Nanobody design against a PepSY domain-containing protein

The target is a PepSY domain-containing protein from Chloroflexota: MSPSETASQAAQAELARRLNVSAEQIQVVSIESVEWPDASLGCPQPGQMYIQVITPGYKVTLSAAGQRYEVHTDLKGRAVMCR

The starting nanobody, numbered sequentially along its chain, is: EVQLVESGGGVVQPGGSLRLSCVASRITFSLGLMAWYRQTPGNQRDWLATINIFGSTKYADSVKGRFTVSRDNAKNTVYLQMNSLRPEDTALYYCRDDVYDYWGQGTLVTVSS

Predicted starting complex, target first:
């Protein structure tokens, strides 16, 4: 499985959990390769410190019920959504 | 930064009805799994109802049949229709977005005899 396929599956799973829907109800709209500036994957929390290492990953745009959502990933299947 | 604002609270007699609204602003993407909670002084927030993006709902036993949650995704708004209100429903009511992990500031409902 390619890194982008791994990322899209991880992003779908994370969004499905947060929306309380099945992953099959979520469509991938786009996948963009990104080099995140640190381990926060572009979603830093106030007061949190992150290791300052360029972290390759993806910005995954998803659709469910006609609504759009964005999930950030690394190459290892870690997925986060920004607050 | 996402901001949730509840409104529609007030003073009502027992047996009355109120409709609460929760409007999201400053949202880049759509609302997700939304929930209503309430809190009385000295207690933890109690979960009341949840609604997902497809309109599927779940309710706490204490409010089933009296409260109805609904949503308007185009307006980024969630509603709580409260019927047959009782004095024990007096509380501060909050909405929450599980996708963004935000809470509103709450709207006060007082049911007085």
């Amino acid at each position: 499985m390619s890194p982008s396929e791994t990322a899209s599956q991880a992003a779908q799973a994370e969004l499905a959990r947060r929306l309380n829907v099945s992953a099959e109800q979520i469509q991938v709209v786009s996948i963009e390769s990104v080099e995140w500036p640190d381990a926060s994957l572009g979603c830093p929390q106030p007061g949190q410190m992150y290791i300052q290492v360029i972290t390759p990953g993806y910005k995954v745009t998803l659709s469910a019920a006609g609504q759009r959502y964005e999930v950030h990933t690394d190459l290892k299947g870690r997925a986060v959504m920004c607050r | 930064e996402v901001q949730l604002v509840e409104s529609g609270g007030g003073v009502v007699q027992p047996g009355g009805s109120l409709r609460l609204s929760c409007v999201a602003s400053r949202i880049t993407f759509s609302l997700g799994l939304m929930a209503w909670y309430r809190q009385t002084p000295g207690n933890q927030r109690d979960w009341l109802a949840t609604i997902n993006i497809f309109g599927s709902t779940k309710y706490a036993d204490s409010v089933k049949g009296r409260f109805t949650v609904s949503r308007d995704n185009a307006k980024n708004t969630v509603y709580l229709q409260m019927n047959s209100l009782r004095p024990e429903d007096t509380a501060l009511y909050y909405c929450r977005d599980d996708v963004y992990d935000y809470w509103g500031q709450g709207t006060l409902v007082t049911v007085s005899s």

All structures and effects described here come from computed models and their interface scores, and none was measured experimentally.

1. The first variant makes the replacement Leu31Tyr in the nanobody's CDR1. The starting design has no reliable placement on the target, so Leu31 has no contacts we can assign. The variant scores below the start. Its own placement is also uncertain, which leaves no structural explanation for the result.

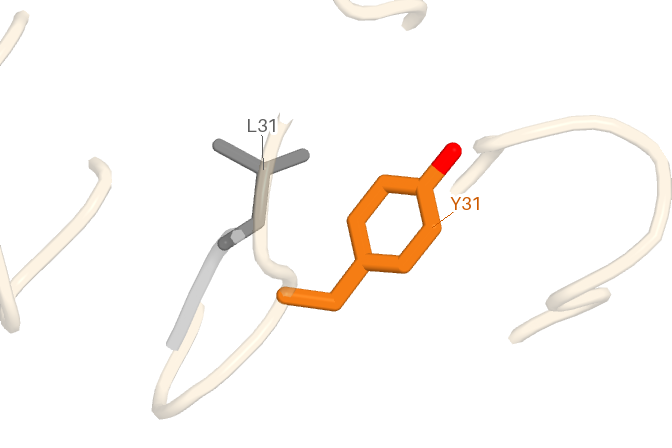
Leu31Tyr is shown with the old side chain gray and the new one orange; target residues, blue in the close-ups, are too distant to be drawn here. In every panel, a dashed line is a polar contact in that particular model; a bond that most other predictions lack is treated as absent in the text.

2. Again from the starting design, with its undefined contacts, Leu31Glu is combined with Phe54Leu in CDR2. Predicted binding is reduced. Adding a negative charge and removing an aromatic ring leaves the complex unresolved, and the two effects cannot be separated.

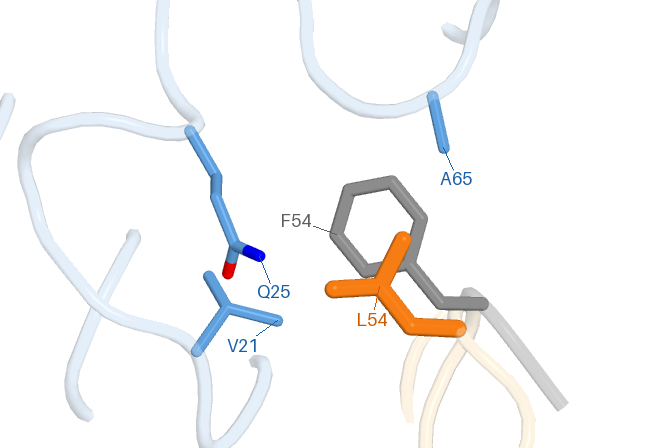
Phe54Leu is shown with target Val21, Gln25 and Ala65.

3. Ser30Asn and Leu31Phe change adjacent CDR1 residues of the starting design, neither with an assignable partner. The pair scores below the start and yields no dependable binding geometry. Both aromatic replacements at position 31 have now accompanied a decline, although Asn30 may contribute here.

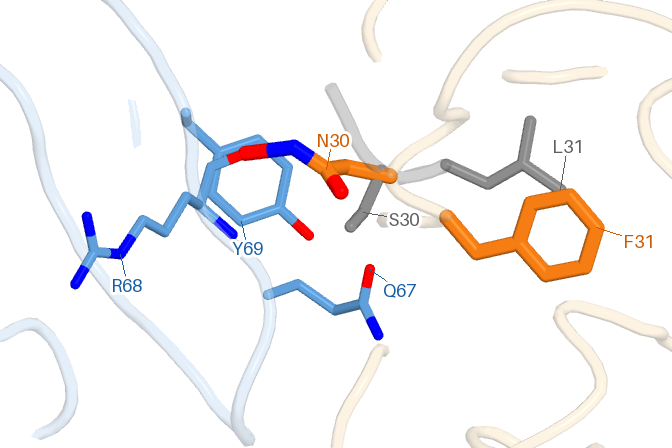
Ser30Asn and Leu31Phe are shown with target Gln67, Arg68 and Tyr69.

4. Leu31Gln and Leu33Ser exchange two CDR1 leucines, whose contacts in the starting design are unknown, for polar residues. The modelled interface improves, and this becomes the best design so far. The nanobody now takes a defined position, with Gln31 against target Gln67 and Ser33 against target Leu19. An amide may suit the polar Gln67 better than leucine does, while the small serine may let the target's helix approach. Both replacements are carried forward, though neither can be credited alone.

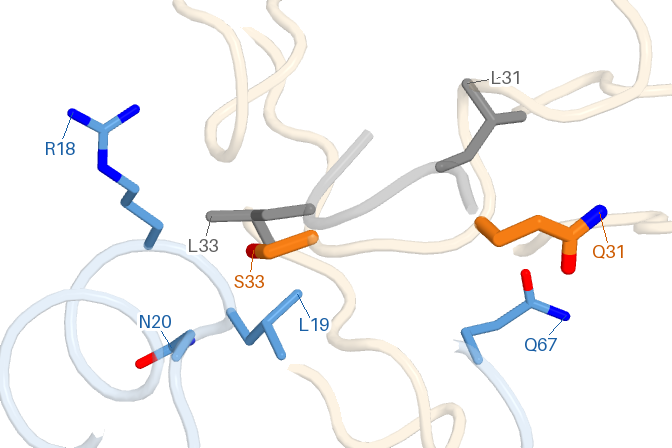
Leu31Gln and Leu33Ser are shown with target Arg18, Leu19, Asn20 and Gln67.

5. Ser33Gln lengthens the side chain that rests on target Leu19 while keeping it polar. Predicted binding is reduced relative to the best design so far, so Ser33 stays. The model can no longer place the nanobody reliably. Polarity alone seems insufficient here, and with leucine and glutamine both found in poorly defined complexes, small size is probably what matters.

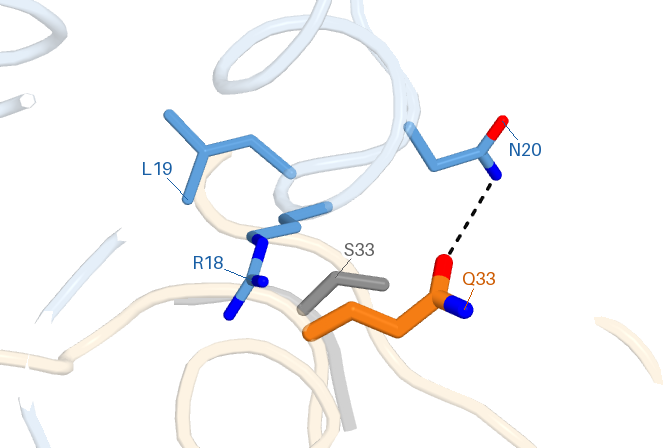
Ser33Gln is shown with target Arg18, Leu19 and Asn20.

6. Phe54Leu, now on its own, removes a ring that lies across target Val21, Gln25 and Ala65. Predicted binding is essentially unchanged, and Phe54 is retained. Leu54 keeps only the Val21 contact, but nanobody Ser33 and Asp98 gain hydrogen bonds to target Asn20. These may compensate for the packing that the smaller side chain gives up.

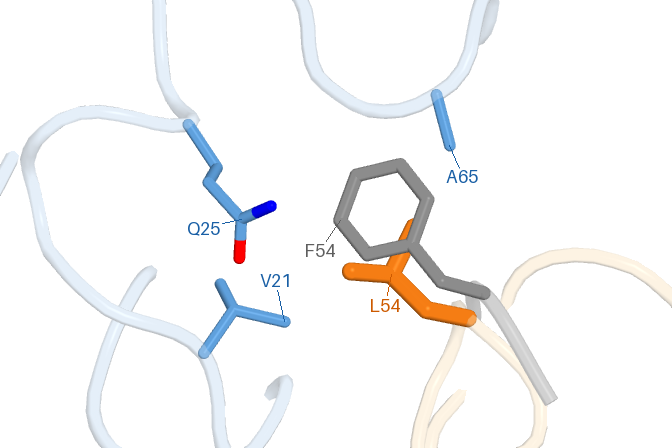
Phe54Leu is shown beside target Val21, Gln25 and Ala65.

7. Asn52Val and Phe54His come together in CDR2. Asn52 hydrogen-bonds to the backbone of target Asn20 and sits against Asn20 and Val21, while Phe54 covers Val21, Gln25 and Ala65. The variant scores far below the best design so far and has no trustworthy placement. Valine's side chain cannot make the hydrogen bond, and histidine is more polar than phenylalanine, so either change could be responsible.

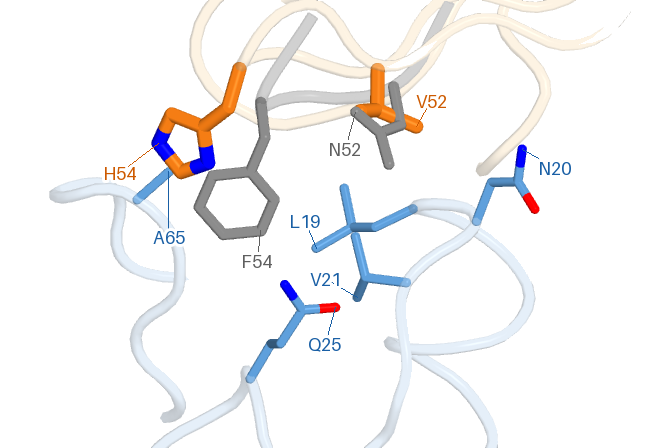
Asn52Val and Phe54His, laid onto the earlier design's pose, are shown with target Leu19, Asn20, Val21, Gln25 and Ala65.

8. In CDR3, Tyr100Arg and Tyr102Arg replace two rings near the target's C terminus. Tyr100 contacts target Met81 and hydrogen-bonds through its backbone to Arg83, and Tyr102 lies against Arg83. The modelled interface deteriorates, so both tyrosines stay. The new contacts are uncertain, but losing aromatic packing and bringing positive charges toward a target arginine are both plausible costs.

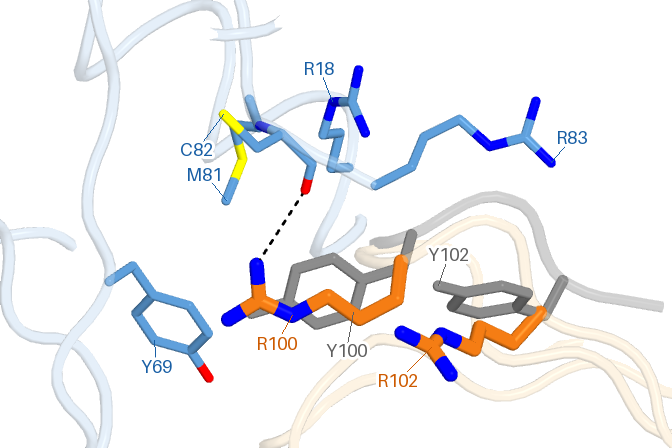
Tyr100Arg and Tyr102Arg are shown with target Arg18, Tyr69, Met81, Cys82 and Arg83.

9. Asn52Ile and Phe54Trp replace the amide bonded to the backbone of target Asn20 and the ring over Val21, Gln25 and Ala65. Predicted binding is sharply reduced, and the pair is dropped. No clear binding geometry remains. Isoleucine, like valine, lacks a hydrogen-bonding side chain, which suggests a common cause, although the bulk of tryptophan could also interfere.

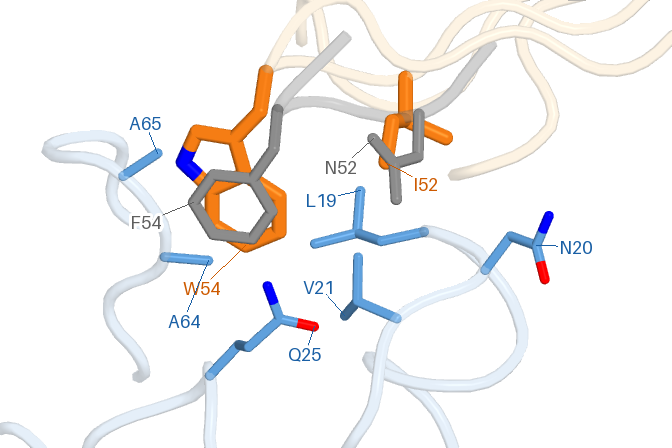
Asn52Ile and Phe54Trp are shown with target Leu19, Asn20, Val21, Gln25, Ala64 and Ala65.

10. Val99Ile adds a single carbon in CDR3. Val99 sits among target Arg18, Leu19, Tyr69 and Met81, and its backbone hydrogen-bonds to Arg18. This variant scores below the best design so far, and its position on the target becomes uncertain. Since both side chains are hydrophobic and beta-branched, the likely problem is a lack of room.

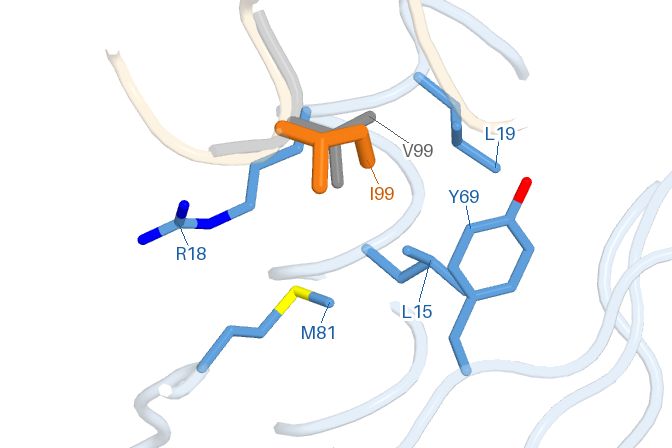
Val99Ile is shown with target Leu15, Arg18, Leu19, Tyr69 and Met81.

11. Thr50Arg and Asn52Asp put opposite charges into CDR2, where Thr50 only grazes target Asn20 and Asn52 bonds to its backbone. The modelled interface deteriorates severely, and neither replacement is kept. There are no dependable new contacts to inspect. Aspartate has nearly the shape of asparagine but lacks its hydrogen-bond donor, which could matter beside a backbone carbonyl; the long arginine might also crowd the site.

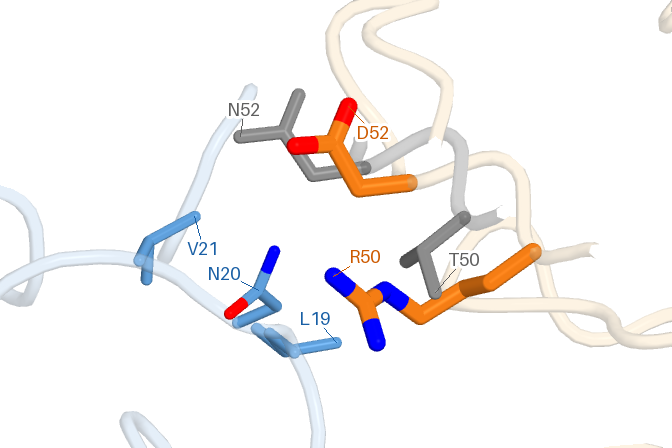
Thr50Arg and Asn52Asp are shown with target Leu19, Asn20 and Val21.

12. Gly32Asn adds a side chain in CDR1 where glycine makes only marginal contact with target Leu19 and Tyr69. Predicted binding is improved, making this the best design so far. Asn32 touches the same residues just as lightly, so its own contacts do not explain the gain. Elsewhere, the backbone of nanobody Asp101 gains a hydrogen bond to target Arg83. Replacing a flexible glycine may steady the loop and adjust how the nanobody sits.

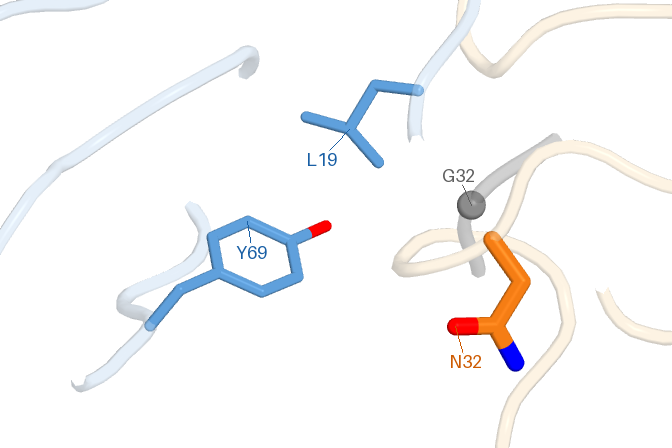
Gly32Asn is shown with target Leu19 and Tyr69.

13. With Asn32 in place, Ser30Gln is paired with Phe54Leu. Ser30 brushes target Gln67, and Phe54 still spans Val21, Gln25 and Ala65. The result scores below the best design so far. Gln30 makes only glancing contact with Gln67 and Tyr69, and Leu54 again keeps just Val21. Because Phe54Leu alone was neutral, suspicion falls on Gln30, though the lost packing may matter more in this background.

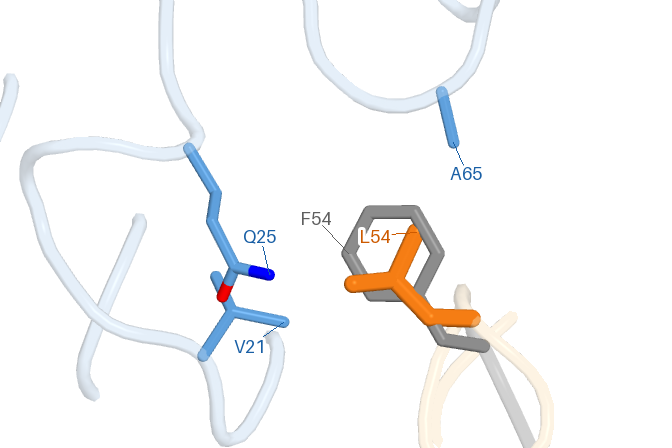
Phe54Leu is shown near target Val21, Gln25 and Ala65.

14. Ser30Leu and Tyr100Val place aliphatic side chains where serine skims target Gln67 and tyrosine meets Met81, with its backbone bonded to Arg83. Predicted binding is greatly reduced, and the variant is set aside. Its placement is unreliable. Valine may be too short to replace the ring against Met81, and leucine may be a poor neighbour for the polar Gln67.

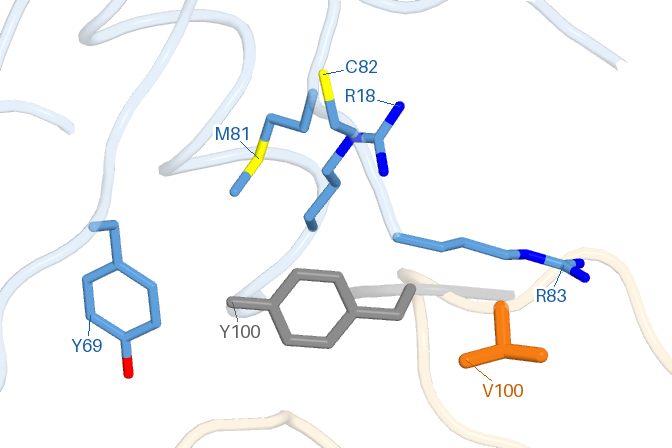
Tyr100Val, laid onto the earlier design's pose, is shown with target Arg18, Tyr69, Met81, Cys82 and Arg83.

15. Asn32Leu changes the residue in light contact with target Leu19 and Tyr69, while Ile53Leu changes one nestled against Leu19, Ala64 and Ala65. The modelled interface improves greatly, and both replacements enter the best design so far. Leu32 has no persistent target contact, and Leu53 keeps the partners that isoleucine had. The new contacts lie elsewhere: nanobody Ser30 hydrogen-bonds to target Gln67, Gln31 bonds to the backbone of target Arg68, and Tyr100 settles against target Arg83. Nanobody Val99, meanwhile, loses its packing with Arg18. This suggests that the loops reseat, through either replacement or both.

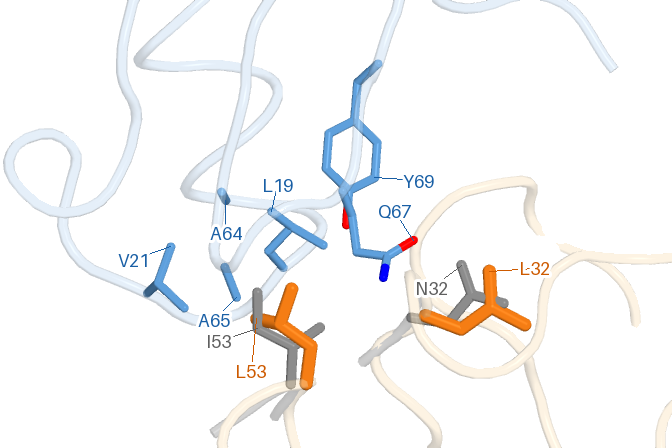
Asn32Leu and Ile53Leu are shown with target Leu19, Val21, Ala64, Ala65, Gln67 and Tyr69.

16. Ser30Thr and Tyr100Glu alter the serine now bonded to target Gln67 and the tyrosine lying against Met81 and Arg83. The variant scores far below the best design so far, with no well-defined complex. Glutamate could in principle pair with Arg83, but it cannot supply a ring's broad packing surface. That is a likely cost, although threonine's extra methyl group might also disturb the bond to Gln67.

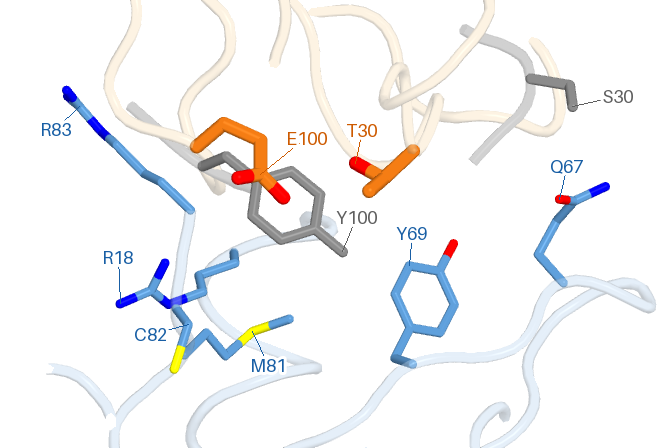
Ser30Thr and Tyr100Glu, laid onto the earlier design's pose, are shown with target Arg18, Gln67, Tyr69, Met81, Cys82 and Arg83.

The best design overall is variant 15, which scores far above the start and has a confidently predicted interface. It carries Leu31Gln, Gly32Leu, Leu33Ser and Ile53Leu: EVQLVESGGGVVQPGGSLRLSCVASRITFSQLSMAWYRQTPGNQRDWLATINLFGSTKYADSVKGRFTVSRDNAKNTVYLQMNSLRPEDTALYYCRDDVYDYWGQGTLVTVSS

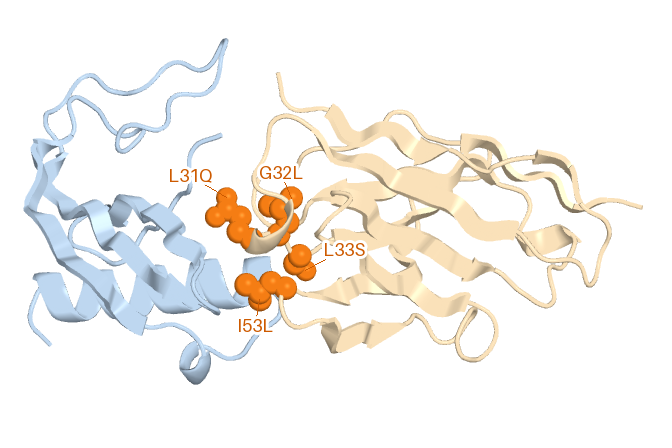
The final complex is shown with the target pale blue, the nanobody pale orange and the side chains that differ from the start as orange spheres.

For this target, the predictions favor hydrophobic packing around its Leu19, Val21 and Met81, supported by hydrogen bonds that often involve backbone. In CDR1, that means Ser30 and Gln31 as neutral polar partners for the target strand from Gln67 to Tyr69, and a small residue at 33 against Leu19. Position 32 does better without glycine, apparently for indirect reasons.

In CDR2, the favored arrangement has Asn52 bonded to the backbone of target Asn20, Leu53 against Leu19, Ala64 and Ala65, and a hydrophobic residue at 54 over Val21. In CDR3, it has the compact Val99 among target Leu19, Tyr69 and Met81, Tyr100 against Met81 and Arg83, Tyr102 against Arg83, and Asp101 in a salt bridge with Arg18.

The predictions argue most directly against enlarging nanobody positions 33 and 99, where single replacements reduce predicted binding. They also disfavor an aromatic residue at 31, larger side chains at 30, and the loss of Asn52 or the CDR3 tyrosines, though most of that evidence comes from paired replacements.